Designing a nanobody against a DUF4890 domain protein

The target was a DUF4890 domain-containing protein from Chryseobacterium sp. CH21: MSCSGDKKKGIDYNKFKTEVKLTAEQEKSFNEITAKYQQLQEQNFQAAKAQGGNMDRVALGIKNEELRAQQSIEMATVLDAPQMEKFNKFIDEIPEKDRDMTMHC

The starting nanobody, numbered sequentially rather than by an antibody scheme: QVQLQESGGGLVQPGGSLRLSCAASGSISSNSYMGWYRQVPGKERELVATIKPYGSTAFADSARGRFTISRGNAKNTVYLQMNNLKPEDTAVYYCWSLDTSPPASETWGQGTQVTVSS

Co-folded model of the target and the binder:
């Protein structure tokens, strides 16, 4: 952390990892998947900026929800069923306003 | 494999309401997203509303405040209540389900036409 004074709310997966014990192999794959989808969300943001605002930031939010669904598909190849239940619950508990923000430092 | 069947589409005047229903042919996992996409000819299918496994919802900006999404008690059905309909809401609406239980599976309905025209 951090860009000074420029804190951004996003999905912080550390709370999930504290509550759910992952094997070393699972944690490696989990981290790769979450990083991949964070990067894809960043790409959507950069593409919207490059288009000079043709896509408003709220419409970008729904595109990011589509990415989260795809993330869940990939996560299901790594997590077992009880772990997936907890992952879905963790994602579901994140307020809509916080789901589209990331830590950019 | 679960099948999804939409109903409730039709022709309605601007300002009117429609309630779309989507029934699953079998058991829907408690780990399932359900929701609605829509598609206008010549454009990409867009997510309109979703209800996540534990009940939180998300809406496209164009739907926010006018549409609500809910699940039936048995969780095999999802509803989209569409109020204050506008001509730009005209589209084919597709029910969608994503079961995130390993292995994950995605299912689409055949679509139901909604036409908003005076």
């Amino acid at each position: 952390m951090s860009c000074s004074g420029d804190k951004k709310k996003g999905i912080d997966y550390n709370k999930f990892k504290t509550e759910v014990k992952l094997t070393a192999e699972q944690e490696k794959s989990f981290n790769e998947i979450t990083a991949k989808y964070q990067q894809l969300q960043e790409q959507n943001f950069q593409a919207a900026k490059a288009q000079g605002g043709n896509m408003d930031r709220v419409a970008l939010g729904i595109k990011n929800e589509e990415l989260r669904a795809q993330q869940s598909i990939e996560m299901a190849t790594v997590l077992d069923a009880p772990q997936m239940e907890k992952f879905n619950k963790f994602i579901d508990e994140i307020p809509e306003k916080d789901r589209d923000m990331t830590m950019h430092c | 494999q679960v099948q999804l069947q939409e109903s409730g589409g039709g022709l309605v005047q601007p300002g009117g309401s429609l309630r779309l229903s989507c029934a699953a042919s079998g058991s829907i996992s408690s780990n399932s997203y359900m929701g609605w996409y829509r598609q206008v000819p010549g454009k990409e299918r867009e997510l309109v509303a979703t209800i996540k496994p534990y009940g939180s919802t998300a809406f496209a900006d164009s739907a926010r405040g006018r549409f609500t999404i809910s699940r039936g008690n048995a969780k095999n059905t999802v509803y989209l209540q569409m109020n204050n309909l506008k001509p730009e809401d005209t589209a084919v609406y597709y029910c969608w389900s994503l079961d995130t239980s390993p292995p994950a599976s995605e299912t689409w309905g055949q679509g139901t036409q909604v036409t908003v025209s005076s």

No experiment stands behind the structures or binding outcomes below; all are computed predictions.

The first mutant changed binder Thr100 to Gly and Pro102 to Lys, both in CDR3, and its complex was predicted to be far looser than that of the starting design, which remained the template. Thr100 had hydrogen bonded to target Asn88, while Pro102 had nestled among target Ala76, Asp80, Ala81 and Met84. The mutant could not be placed reliably. Losing the hydroxyl, loosening the loop or replacing a compact ring with a long charged chain could each have contributed.

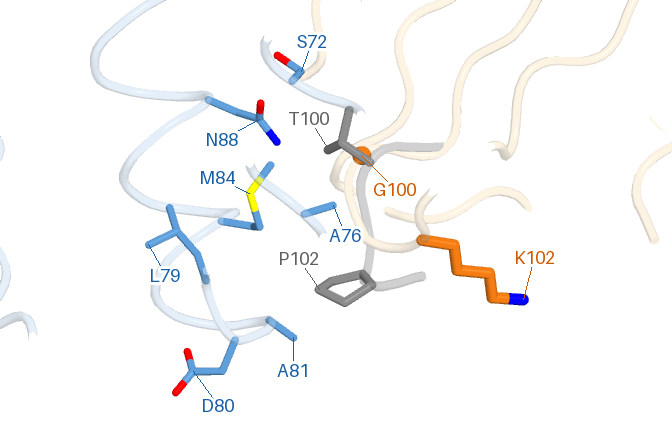
Thr100 to Gly and Pro102 to Lys, overlaid on the template's pose near target Ala76, Met84 and Asn88, with old side chains gray, new ones orange and target residues blue. These views use one predicted model apiece and draw its polar contacts as dashes; the text counts only contacts that most of the models share.

Following Glu106 to Leu in CDR3, the binder was predicted to bind more weakly. The glutamate had only grazed target Gln70, and the mutant had no dependable binding geometry, so the contacts did not explain the loss.

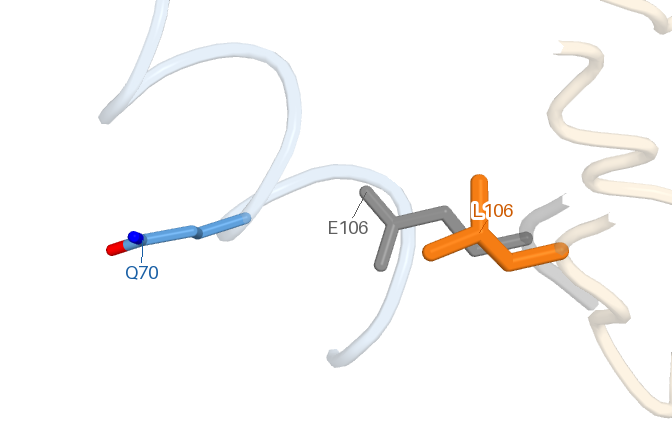
Glu106 to Leu beside target Gln70.

Swapping Ser56 to Asn in CDR2 gave a weaker predicted binder. The serine had hydrogen bonded to target Asp92. Asparagine can also donate such a bond, but no clear pose emerged, and its larger amide may have fitted this turn poorly.

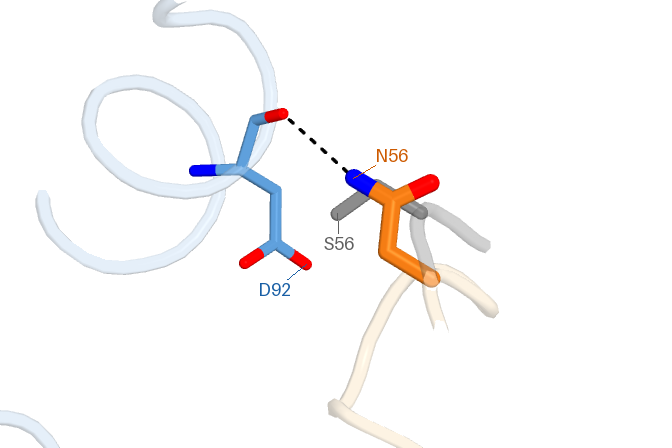
Ser56 to Asn beside target Asp92.

Given Lys52 to Arg and Tyr54 to Leu in CDR2, the binder was predicted to bind better. Arg52 kept the salt bridge to target Glu65 and now also lay against that residue, though it remained near the like charge of target Arg99. Leu54 preserved the tyrosine's contacts with target Asn88, Lys89 and Asp92, including the backbone hydrogen bond to Asp92. Elsewhere, binder Thr100 gained contact with target Met84. The extra packing plausibly helped, but neither substitution could be credited separately. Both went into the template.

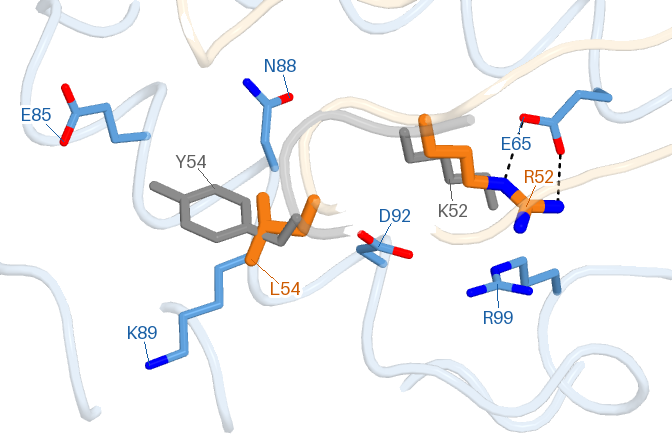
Lys52 to Arg and Tyr54 to Leu, with target Glu65, Asn88, Lys89, Asp92 and Arg99.

Arg52 to Met in CDR2 with Thr100 to Ile in CDR3 rendered the binder far less potent in the prediction. Arg52 had paired with target Glu65, and Thr100 had touched target Ser72 and Met84 while hydrogen bonding to Asn88. Neither hydrophobic replacement could supply those polar links, which may be why the mutant found no convincing position.

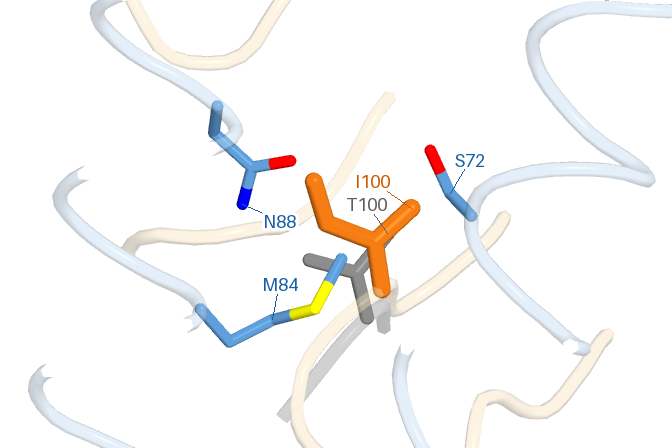
Thr100 to Ile, overlaid on the template's pose near target Ser72, Met84 and Asn88.

With Ala58 to Tyr in CDR2, the binder was predicted to underperform the template. Alanine had simply rested on target Glu65. Tyrosine also reached target Gly61 and Ile62 and hydrogen bonded to their backbone. However, binder Leu47 lost target Ile62, and binder Leu54 lost both its contact with target Asn88 and its backbone bond to Asp92. The large ring seemed to gain local contacts by displacing others.

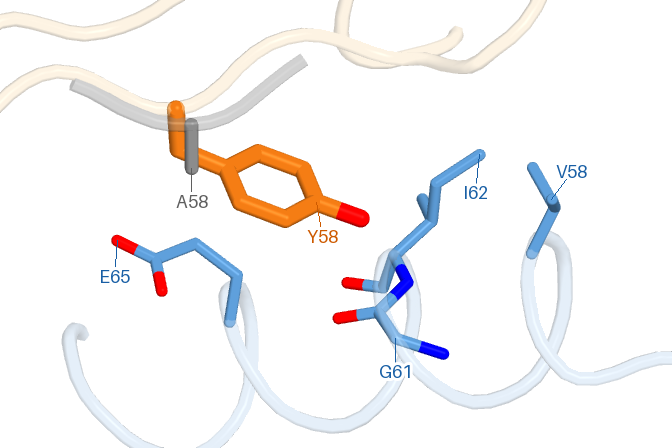
Ala58 to Tyr among target Val58, Gly61, Ile62 and Glu65.

The complex with the binder bearing Ser56 to Gly was computed to be about as tight as the template's. The serine's hydrogen bond to target Asp92 gave way to one from the glycine backbone. Binder Arg52 gained a salt bridge to the same aspartate, while binder Leu54 lost contact with target Asn88. These changes may have balanced out. Taken with the asparagine result, they suggested that small size mattered more here than the hydroxyl. The template kept serine.

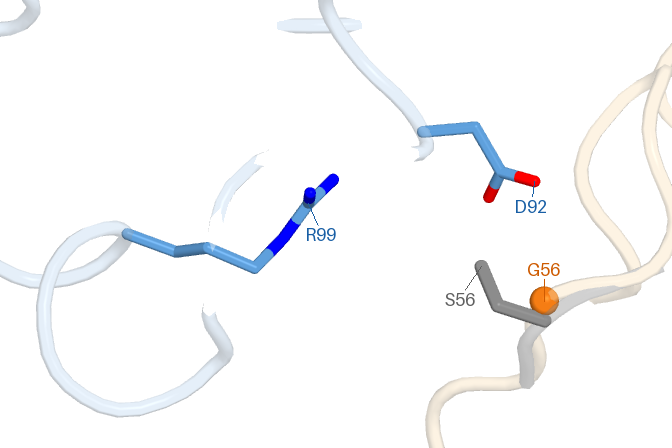
Ser56 to Gly near target Asp92 and Arg99.

After Ala58 to Lys in CDR2 and Pro102 to Leu in CDR3, predicted binding was much weaker. Alanine had sat against target Glu65 and proline against the target patch around Ala81 and Met84, but the mutant had no trustworthy pose. Lysine might seem a natural partner for Glu65, yet both substitutions added bulk where compact residues had fitted, and either could have been responsible.

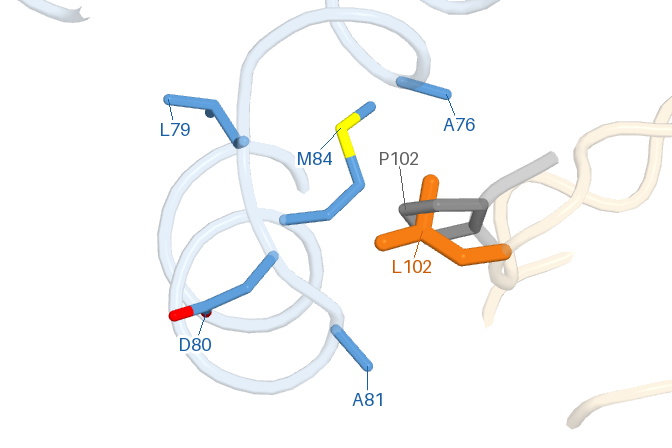
Pro102 to Leu among target Ala76, Leu79, Asp80, Ala81 and Met84.

Changing Ala104 to Pro in CDR3 left a weaker predicted binder. Proline retained the contact with target Ile73 and added Ala76, and binder Asn31 gained a hydrogen bond to target Asn88. Against that, binder Thr100 lost target Met84. Proline's restricted backbone may have shifted the loop at a cost that the new contacts did not repay.

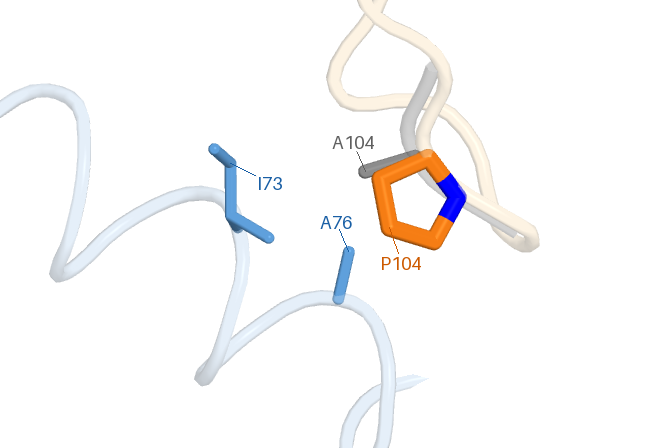
Ala104 to Pro beside target Ile73 and Ala76.

When given Leu98 to Tyr and Ala104 to Glu in CDR3, the binder was expected to bind far worse. Leu98 had covered target Ala69 and Ile73, and Ala104 had also leaned on Ile73. No reliable arrangement was found for the mutant. A bulkier ring, a carboxylate or both probably suited this small hydrophobic surface poorly.

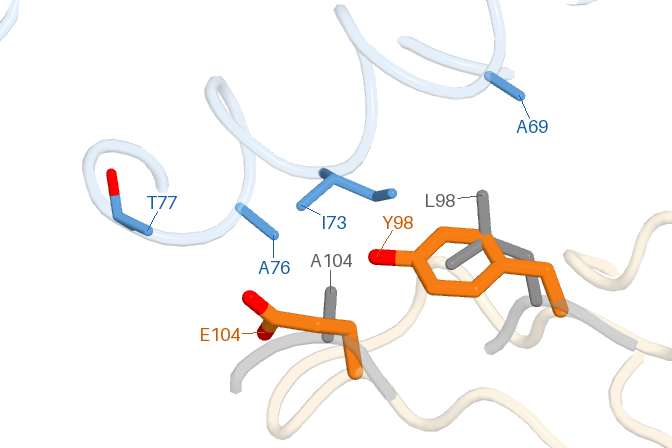
Leu98 to Tyr and Ala104 to Glu, with target Ala69, Ile73, Ala76 and Thr77.

Ser101 to Thr in CDR3 raised the binder's predicted potency. Serine had made no consistent target contact, threonine only brushed target Ala81, and binder Leu54 lost its backbone bond to target Asp92. The contacts therefore did not account for the gain, although a branched side chain might have steadied the loop. Thr101 was carried forward.

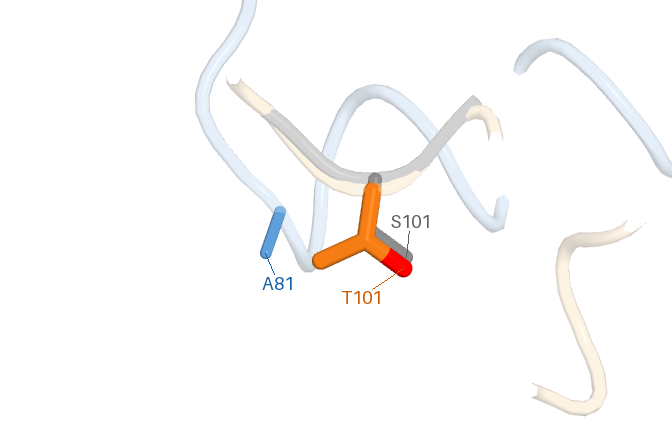
Ser101 to Thr beside target Ala81.

With Leu54 to Glu in CDR2, the binder fell far below the new template in predicted binding. Leucine had lain across target Asn88, Lys89 and Asp92, whereas the mutant's position was uncertain. Glutamate could in principle pair with Lys89, but repulsion from Asp92 and the loss of hydrophobic surface may have outweighed any attraction.

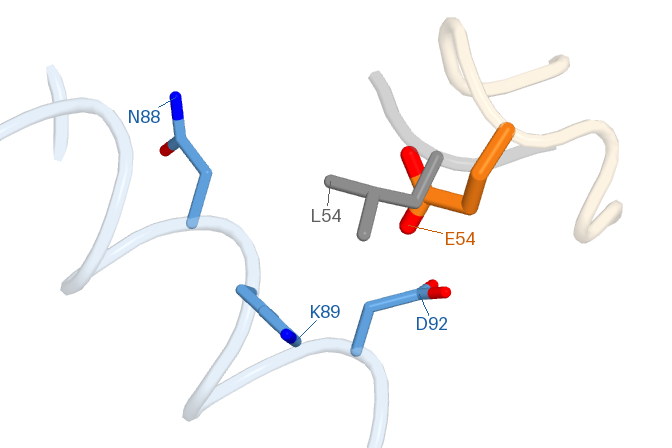
Leu54 to Glu, overlaid on the template's pose near target Asn88, Lys89 and Asp92.

The complex formed with Phe59 to Tyr in CDR2 and Glu106 to Asp in CDR3 was predicted to be looser than the template's. Phe59 had made glancing contact with target Val58 and Ile62, and tyrosine skimmed only Ile62. Neither acid at position 106 engaged the target steadily. Such small differences offered no clear explanation.

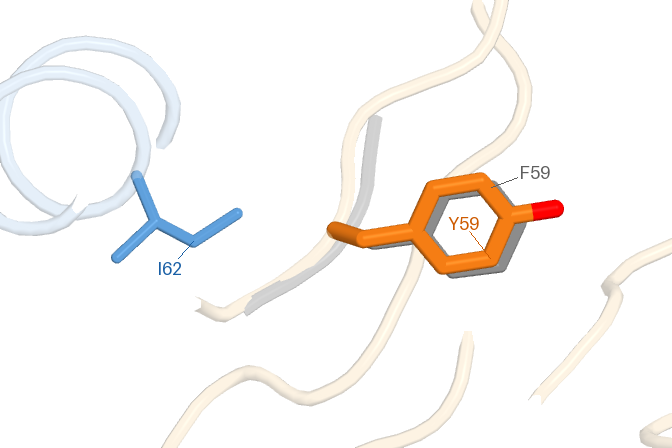
Phe59 to Tyr beside target Ile62.

Following Thr100 to Pro and Pro102 to Lys, the binder was predicted to bind far more weakly. Threonine had met target Met84 and Asn88, next to the target patch occupied by Pro102, and the mutant lacked a well-defined pose. Proline has no hydroxyl to offer Asn88. As in the first mutant, that loss could not be separated from the effect of Lys102.

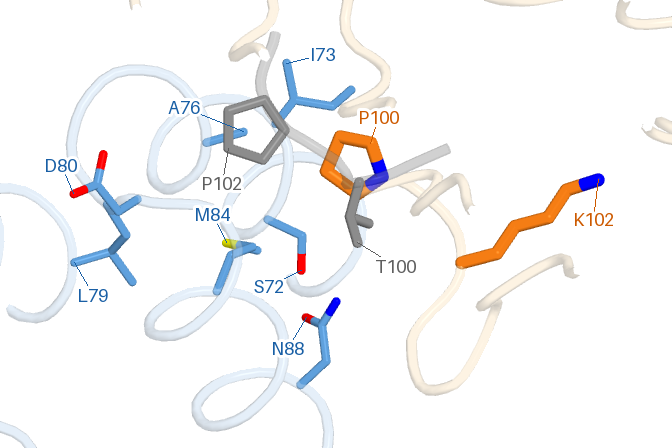
Thr100 to Pro and Pro102 to Lys, with target Ser72, Ala76, Asp80, Met84 and Asn88.

Swapping Pro53 to Lys in CDR2 and Ala104 to Asp in CDR3 produced a much weaker predicted binder. Pro53 had rested on target Asn88 and Ala104 on target Ile73, and the new contacts could not be established. Removing proline may have relaxed the CDR2 turn, while aspartate would put a charge against a hydrophobic residue. Both mutants with an acid at 104 fared badly, though each carried a second substitution.

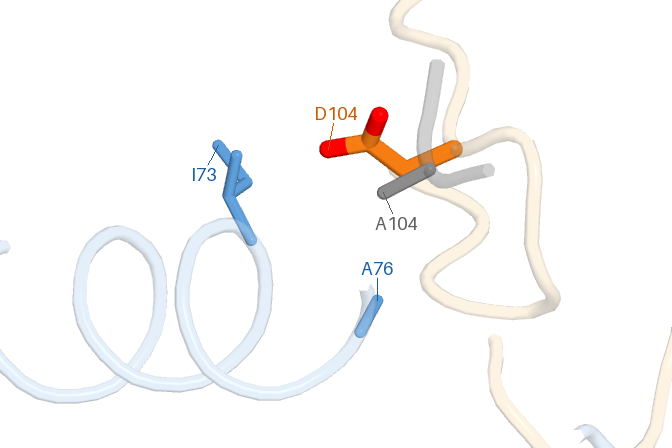
Ala104 to Asp beside target Ile73 and Ala76.

Given Thr50 to Tyr in CDR2, the binder was expected to bind the target better. Threonine had only touched target Glu65, while tyrosine kept that contact and hydrogen bonded to both its side chain and its backbone. Binder Tyr33 also gained a hydrogen bond to target Ser72, and the backbones of binder Leu54 and Gly55 bonded to target Asp92. Binder Asp61 was no longer close to the like charge of target Asp56, though binder Leu98 lost target Ala69. The longer reach of the hydroxyl plausibly anchored Glu65 and helped seat the surrounding loops. Tyr50 joined the template.

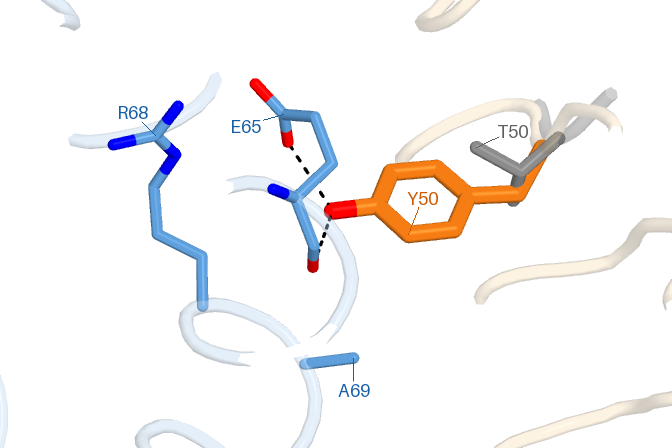
Thr50 to Tyr among target Glu65, Arg68 and Ala69.

Leu98 to Ile in CDR3 rendered the binder far less potent in the prediction. Both isomers contacted target Ile73, and binder Tyr33 even gained packing against target Ser72, so the contacts left the large drop unexplained. Isoleucine branches closer to the backbone, which may have strained the base of the loop.

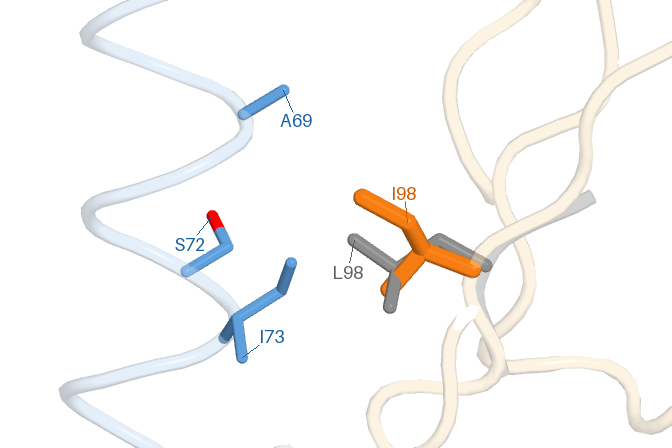
Leu98 to Ile near target Ala69, Ser72 and Ile73.

With Leu54 to Tyr and Leu98 to Ile together, the binder was predicted to underperform the template by a wide margin. Tyr54 kept leucine's contacts with target Asn88, Lys89 and Asp92, and Ile98 still met target Ile73. Binder Asn31 gained contacts with target Glu85 and Asn88, and binder Tyr33 with target Ser72, while binder Glu106 lost a contact it had by then made with Ile73. Since Ile98 alone had caused a large drop, this said little about Tyr54.

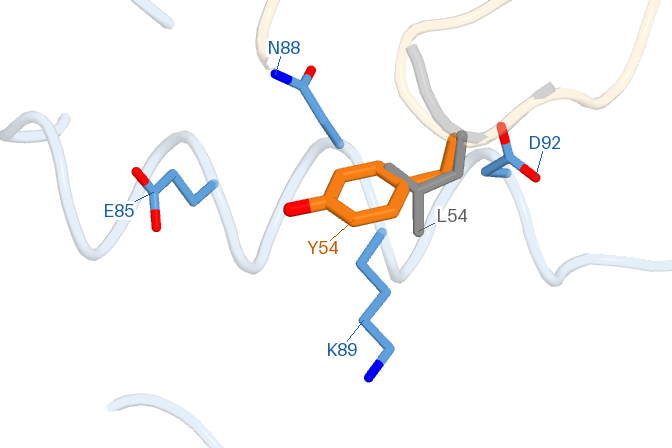
Leu54 to Tyr among target Glu85, Asn88, Lys89 and Asp92.

The complex with the binder bearing Leu54 to Ser was predicted to be far looser than the template's. Leucine had spanned target Asn88, Lys89 and Asp92, and the mutant settled into no clear pose. Serine adds no charge, so repulsion could not explain this result. Leucine and tyrosine probably supplied a broad nonpolar surface that both serine and glutamate lacked.

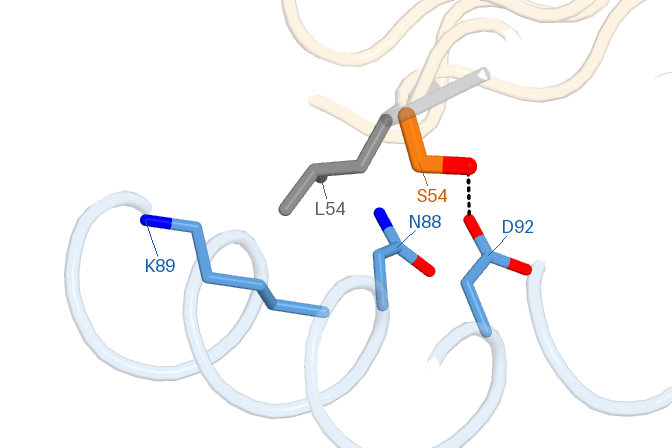
Leu54 to Ser near target Asn88, Lys89 and Asp92.

The best design overall carried Thr50 to Tyr, Lys52 to Arg, Tyr54 to Leu and Ser101 to Thr. It was predicted to bind far better than the starting nanobody, with a confidently modelled interface.

Its sequence: QVQLQESGGGLVQPGGSLRLSCAASGSISSNSYMGWYRQVPGKERELVAYIRPLGSTAFADSARGRFTISRGNAKNTVYLQMNNLKPEDTAVYYCWSLDTTPPASETWGQGTQVTVSS

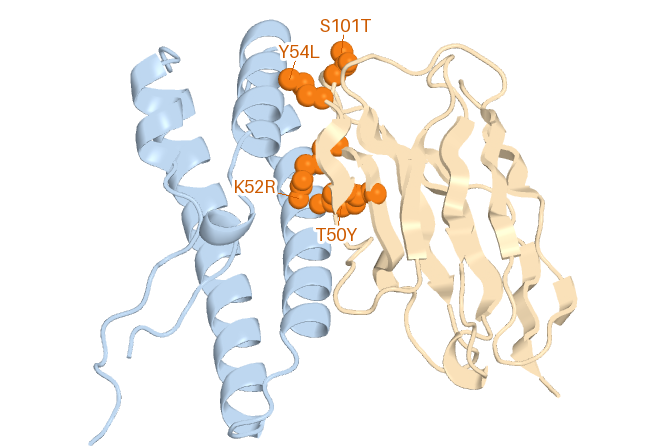
The whole final complex, with the target pale blue, the binder pale orange and side chains that differ from the start as orange spheres.

Overall, the predictions favored a binder whose CDR2 engaged two target acids, Glu65 and Asp92. At Glu65, that meant a long hydrogen bond donor at binder position 50 (Tyr), a positive charge at 52 (Arg in the best design) and a small residue at 58 (Ala), with framework Leu47 alongside on target Glu65 and Glu66. Around Asp92, it meant backbone hydrogen bonds from the CDR2 turn, a sizeable hydrophobic side chain at 54, and Ser or Gly at 56. In CDR3, they favored Leu98 and Ala104 against target Ile73, and Thr at 101. Binder Thr100 on target Asn88 and Pro102 on the patch around target Met84 also looked worth keeping, though they were only changed in double mutants.

The predictions argued against Glu or Ser at binder position 54, extra bulk at 56 or 58, Ile at 98, Pro at 104 and Leu at 106, and less certainly against acids at 104 or long side chains at 102. Neither a conservative substitution nor an added contact guaranteed better predicted binding, and new contacts seemed most useful when both loops kept their main holds on the target.